Target, the large ribosomal subunit protein uL24 of a candidate division WOR-3 bacterium: MNLRKNDLVEIISGEERGRRGKILEIQRDRRTGRYRAVVESLNMAKKHRRASGPGKPGGIIDLPCPIDVSNMVLLCPKCGKKAKLRREKHGESRTRVCRQCEEIIDA

Starting design, a helical minibinder of 72 residues: DEMEYINLVFLFYRNKKLIKKYPEEVIEVARYIKSQKKMRYSSKAYSDLYEVIAEIKDKELRAQAFAIMLSN

The two are predicted to dock like this:
Amino acid sequence: MNLRKNDLVEIISGEERGRRGKILEIQRDRRTGRYRAVVESLNMAKKHRRASGPGKPGGIIDLPCPIDVSNMVLLCPKCGKKAKLRREKHGESRTRVCRQCEEIIDA
Amino acid sequence: DEMEYINLVFLFYRNKKLIKKYPEEVIEVARYIKSQKKMRYSSKAYSDLYEVIAEIKDKELRAQAFAIMLSN
């Protein structure tokens, strides 16, 4: 899987189609082997929080729910286009490079 | 003023010619939006801002704006 935490992505299917956001978390379902990602500000759902003591009132909060990674594409954080990647060797590690603008994507 | 910056995101989004004319203002909008709690703004405002940034012609300014929004 070629997506990482902090990558910029665009959603390509469903209600959030065309929306863009930063990946906050990558999740792997051990049962199915599928990857899902929590994307900042996208796929928001209401969740009831129970009151858990003084100063911690219950209520309804908005939380981003995971989206299957098959429904999103990486965007280059330098040119903003849908990324087509190659890998380059830099010391002991490999970096992702955008084929369209030739900029290094990895920080 | 929080609402002024959100309105600027939507103004740039609807009027892409202004982005090319005022790319430094887009950077300042990005700085302001990043300085606020993320849950205070709709997903549309954040998503639109990424599209607005992608329209900046100057690649160094564009990369700077993306770096602001994607920083930890």

The site on the target combined strands and loops. A strand running from G18 to K22 carried three basic side chains, R19, R20 and K22. Nearby lay a loop containing E40 and S41, while L8, M44, P64 and the loop from C76 to G80 offered nonpolar surface. All complexes described here were modelled, and the binding outcomes are predictions drawn from them, not measurements. Each step started from the best design so far, called the parent.

Consider first S43E with F66A. Relative to the parent, here the starting design, predicted affinity was lowered. The pair added a negative charge to helix 5 and removed an aromatic ring from helix 6. Neither design could be placed reliably on the target, so the loss could not be traced to a contact.

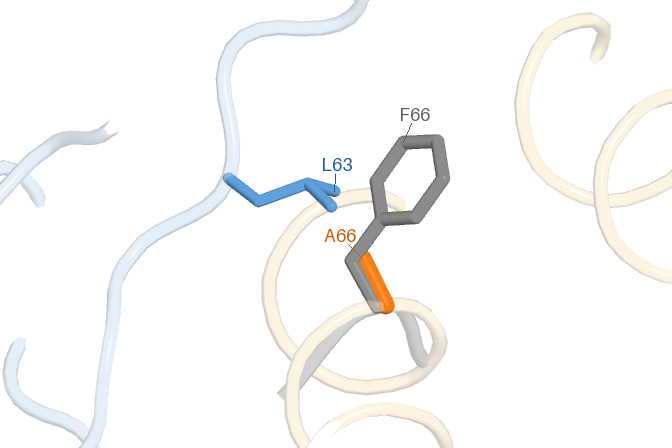
F66A near target L63, with the old binder laid onto the new pose, the old side chain in gray, the new one in orange and the target residue in blue. Here and below, any dashes link polar atoms that lie close in one sampled model; the discussion ignores those that don't recur across predictions.

S47T, compared with the parent, was predicted to reduce affinity. Threonine kept the hydroxyl of this helix 5 serine and added a methyl group. The binder's placement remained uncertain, leaving no contacts to interpret.

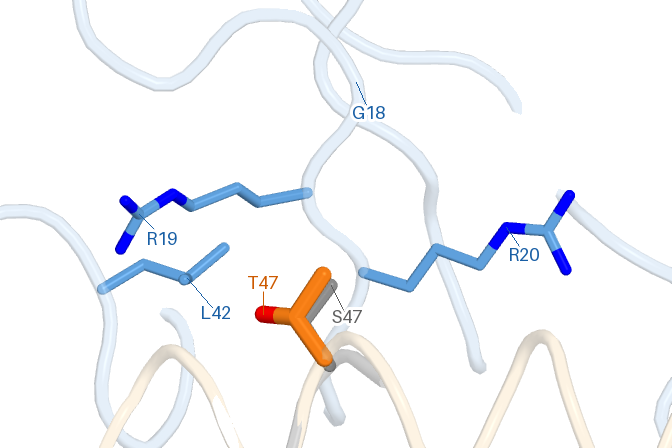
S47T with target G18, R19, R20 and L42.

For R62D, the prediction was weaker binding than the parent's. A positive-to-negative swap in helix 6 might seem suited to so basic a target, but it produced no well-defined complex.

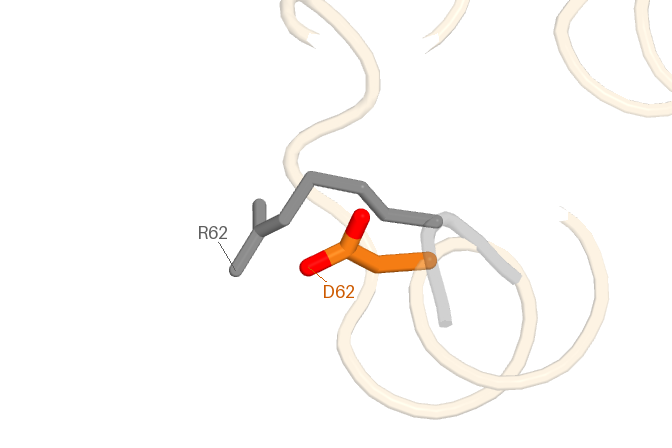
R62D, with the old binder laid onto the new pose and no target residue near enough to draw.

In comparison to the parent, the binder carrying S43V and F66I showed a loss of predicted affinity. Both new side chains branch at the beta carbon, which helices generally disfavor. Without a dependable binding geometry, that explanation remained conjecture.

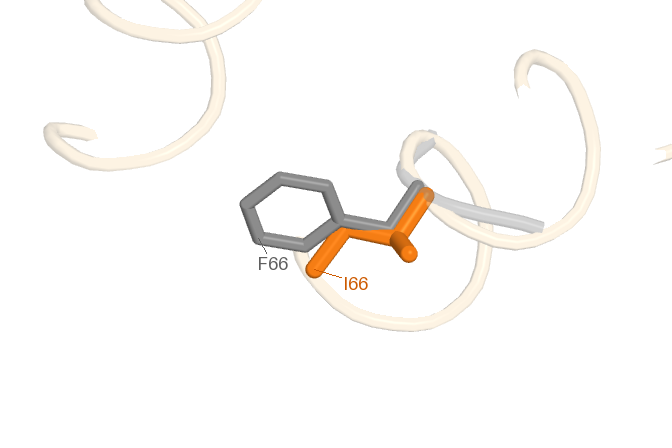
F66I, with the old binder laid onto the new pose and no target residue within drawing range.

Consider E55D. Relative to the parent, computed affinity was neither appreciably raised nor lowered. The change shortened an acidic side chain in helix 5 while keeping its charge, and the binding mode stayed unresolved. The starting design remained the parent.

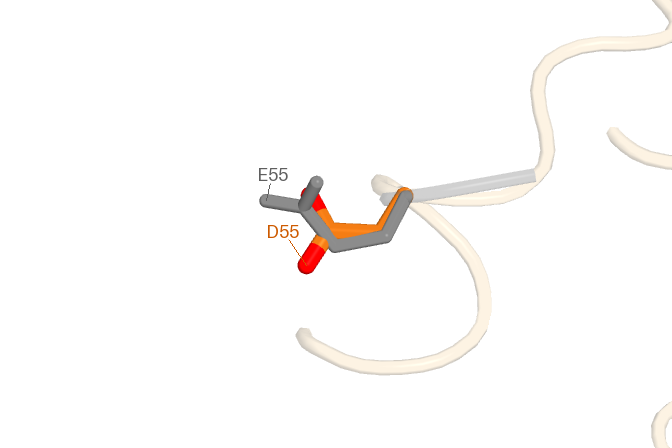
E55D, with no target residue near enough to draw.

K44G with Y46N, compared with the parent, was predicted to enhance affinity greatly. The binder now took up a well-defined position, in which its G44 grazed target R19 and its N46 formed a hydrogen bond to target S41. Removing the lysine may have relieved crowding and charge repulsion near that arginine, and a compact amide may have fitted the S41 loop better than a bulky phenol. Because these helix 5 changes came together, neither could be credited alone. Both were carried forward.

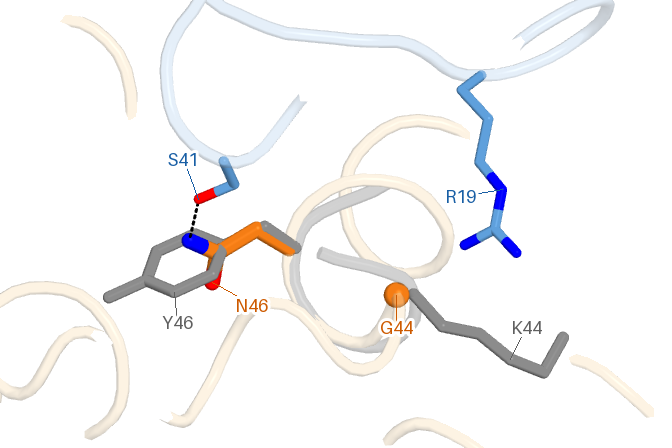
K44G and Y46N with target R19 and S41.

For S47T on this new parent, the prediction was much weaker binding. Binder S47 had rested against target R19 and R20 and formed a hydrogen bond to the R20 backbone. With threonine, the complex lost its definition. A serine that reaches the partner's main chain sits very close to it, so there was plausibly little room for another methyl group.

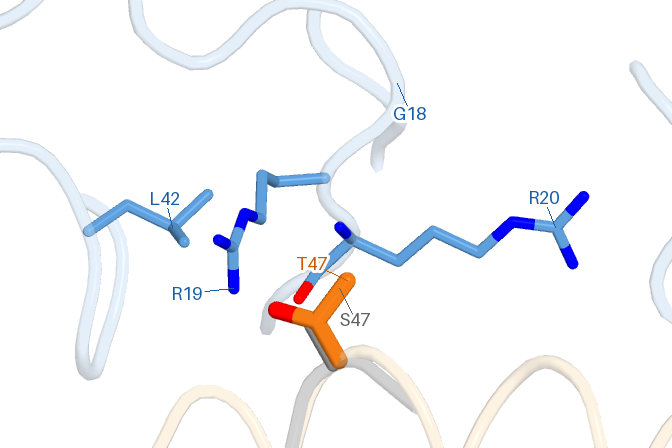
S47T, with the variant laid onto the earlier design's pose beside target G18, R19, R20 and L42.

In comparison to the parent, the binder carrying G44E and S47T showed a large loss of predicted affinity. Glutamate could in principle have paired with target R19, which the glycine had only brushed, but no reliable arrangement emerged. Since S47T alone had already been very costly, the step revealed little about the glutamate.

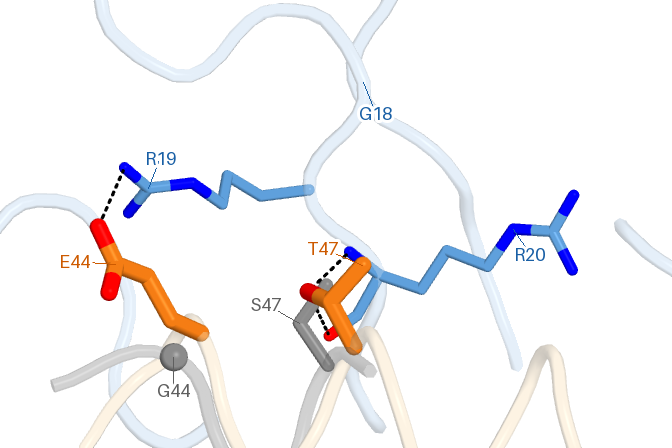
G44E and S47T with target G18, R19 and R20.

Consider L70Y. Relative to the parent, predicted affinity was sharply lowered. Binder L70, in helix 6, had nestled against target L8, K22 and P77, whereas the tyrosine variant could not be positioned with confidence. A surface formed by leucine, proline and the hydrocarbon stem of a lysine suits an aliphatic partner, and probably could not accommodate a longer, rigid ring with a polar tip.

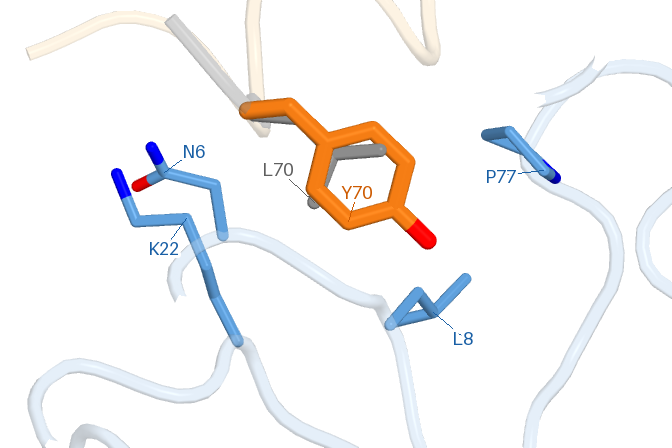
L70Y, with the variant laid onto the earlier design's pose beside target N6, L8, K22 and P77.

E4L, compared with the parent, was predicted to enhance affinity. Neither residue at this helix 1 position made a persistent contact with the target, so the contacts did not explain the gain. Leucine favors helices, and an effect on the binder's own fold was one possibility. E4L joined K44G and Y46N in the parent.

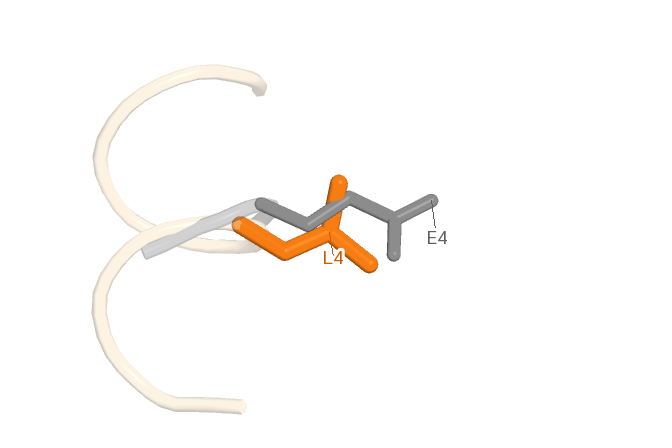
E4L, with no target residue within drawing range.

For S47T in the presence of L4, the prediction was much weaker binding than the parent's. This time the complex remained defined. Like the serine, binder T47 lay against target R19 and hydrogen-bonded to the R20 backbone, and it also packed against R20. No lost contact accounted for the result. Strain from fitting a branched residue into a tight space was a reasonable inference, since a hydrogen bond can survive in a poorer fit.

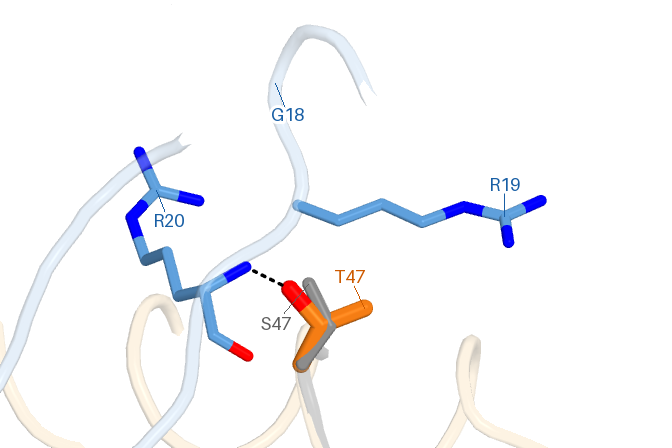
S47T with target G18, R19 and R20.

In comparison to the parent, the binder carrying G44E and S47T showed a large loss of computed affinity. Binder G44 had no lasting contact in this parent, and E44 only skimmed target R19. T47 retained the hydrogen bond to the target backbone, but binder Y50 lost its packing against target G21. This suggested that the two larger residues had altered how helix 5 lay along the strand.

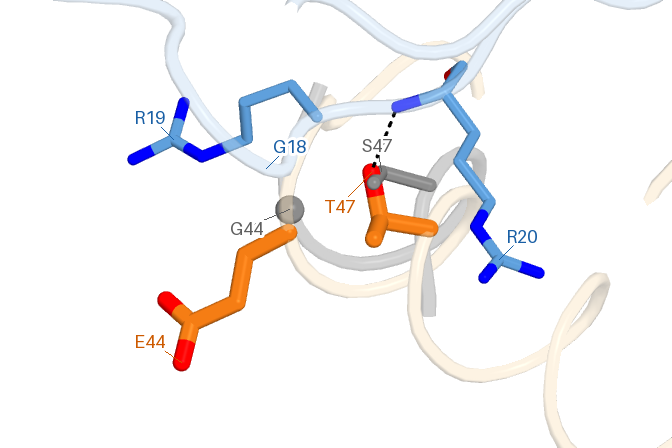
G44E and S47T beside target G18, R19 and R20.

Consider G44E with N46Y. Relative to the parent, predicted affinity was greatly lowered, although several attractive contacts appeared. Binder E44 formed a salt bridge with target R19, binder S43 gained a hydrogen bond to the backbone of target S41, and the backbone of binder L70 gained one to target K22. Meanwhile, the restored Y46 leaned on target E40 and S41 without the hydrogen bond that asparagine had made. That loss, or the added bulk at either position, may have outweighed the gains. Exposed salt bridges often contribute little, because both partners must give up contact with water.

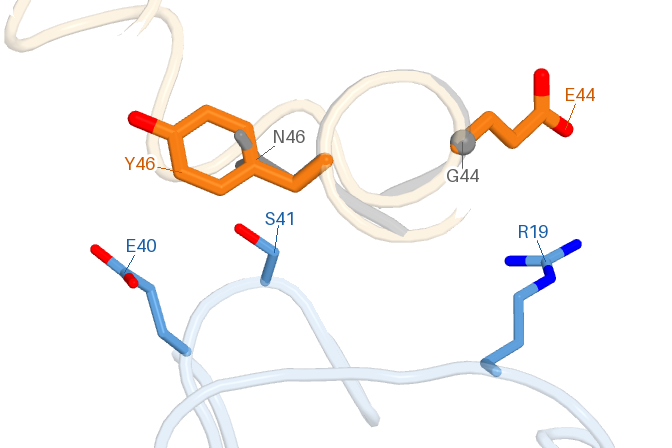
G44E and N46Y with target R19, E40 and S41.

S47E, compared with the parent, was predicted to reduce affinity severely. The serine's close contacts with target R19 and the R20 backbone gave way to an uncertain binding mode. Two target arginines might seem to invite an acid, but glutamate is much longer than serine and, when charged, has no side-chain hydrogen to donate. Fit apparently mattered more here than charge.

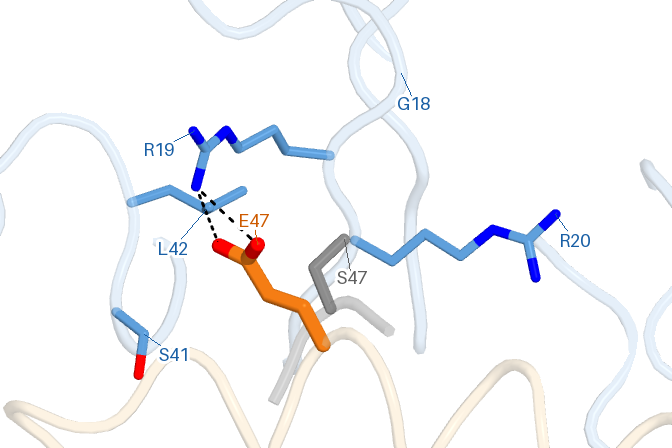
S47E with target G18, R19, R20, S41 and L42.

For E2A with S47T, the prediction was weaker binding than the parent's. Binder position 2, in helix 1, had no consistent target contact before or after, while T47 packed against target R19 and R20 and kept the backbone hydrogen bond. The loss was milder than with S47T alone, for reasons the contacts did not reveal.

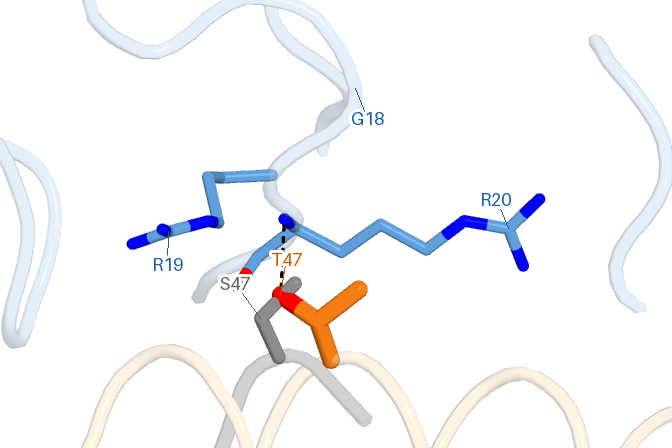
S47T in the E2A variant, with target G18, R19 and R20.

In comparison to the parent, the binder carrying E24K and S47T showed a loss of predicted affinity. Neither glutamate nor lysine at binder position 24, in helix 3, engaged the target steadily, and T47 made the same contacts as in the preceding step. Replacing an acid outside the interface again seemed to soften the threonine penalty, though neither E2A nor E24K had been tested alone.

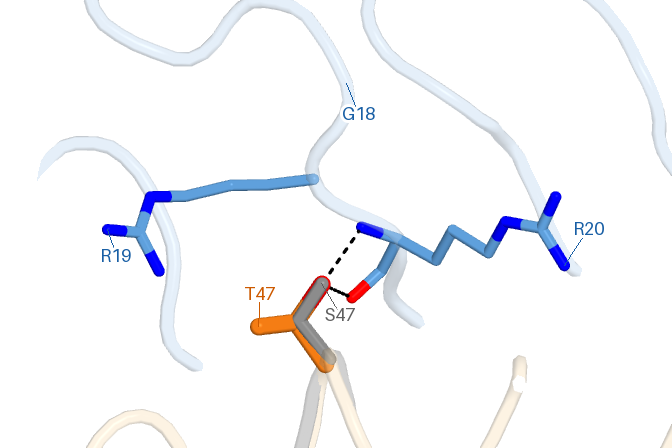
S47T in the E24K variant, with target G18, R19 and R20.

Consider L70Y on the parent containing L4. Predicted affinity was steeply lowered. The leucine had again rested on target L8, K22 and P77, and tyrosine again left the binder without a trustworthy placement. The repetition supported the inference that this patch selected for shape as well as nonpolar character.

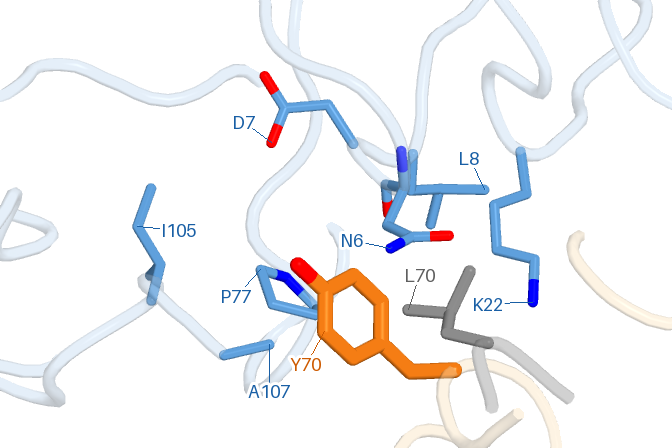
L70Y with target N6, D7, L8, K22, P77, I105 and A107.

N46Y with S47T, compared with the parent, was predicted to reduce affinity greatly. The pair enlarged two adjacent binder residues that had hydrogen-bonded to target S41 and the R20 backbone, and the model no longer settled on a clear complex. S47T alone had caused a large loss, so the tyrosine's share could not be determined.

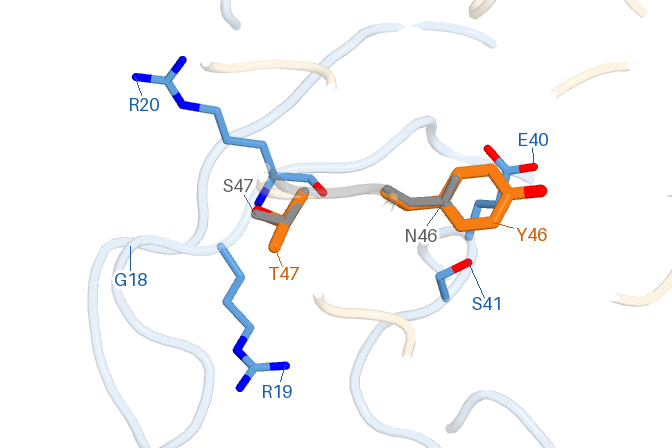
N46Y and S47T with target G18, R19, R20, E40 and S41.

The best design overall carried E4L, K44G and Y46N, had a confidently modelled interface, and was predicted to bind far better than the starting design.

Its sequence was: DEMLYINLVFLFYRNKKLIKKYPEEVIEVARYIKSQKKMRYSSGANSDLYEVIAEIKDKELRAQAFAIMLSN

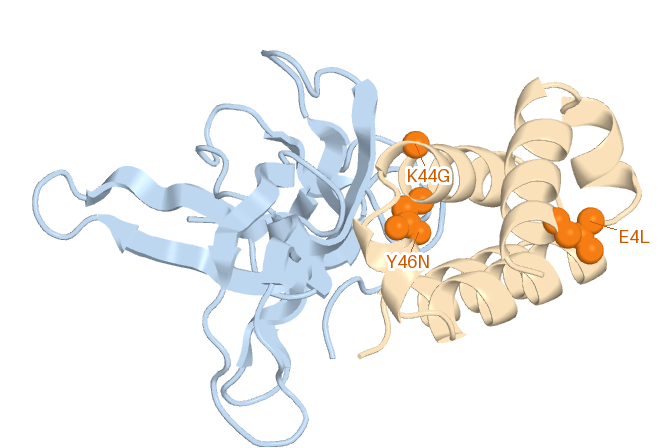
The whole final complex, with the target in pale blue, the binder in pale orange and the side chains that differ from the start as orange spheres.

The predictions favored a binder that laid helix 5 closely against the target's R19 to G21 strand and S41 loop, using small residues: serine at 47 to bond to the R20 backbone, and glycine at 44 together with asparagine at 46, which bonded to S41. Around them, binder S43 hydrogen-bonded to target R19, binder Y50 covered target L8, R20 and G21, and binder E51 lay against target R20. From helix 4, binder R40 formed a salt bridge with target E40, and binder Y41 rested on target M44 and P64.

Helix 6 supplied a more nonpolar contact, with leucine favored at 70 against target L8, K22 and P77. Binder F66 met target L8 and the P77 to G80 loop, binder R62 hydrogen-bonded to the backbone of target K78, and the backbone of binder S71 bonded to target K22. Of all these interface positions, only 44, 46, 47 and 70 were varied in a well-defined complex, so the preferences elsewhere were less certain, as was any cost of binder K34 lying near the like-charged target K22. Away from the interface, leucine was favored over glutamate at 4. The predictions argued against threonine or glutamate at 47, tyrosine at 70, and the combination of glutamate at 44 with tyrosine at 46, even where a larger residue offered an extra contact or a complementary charge.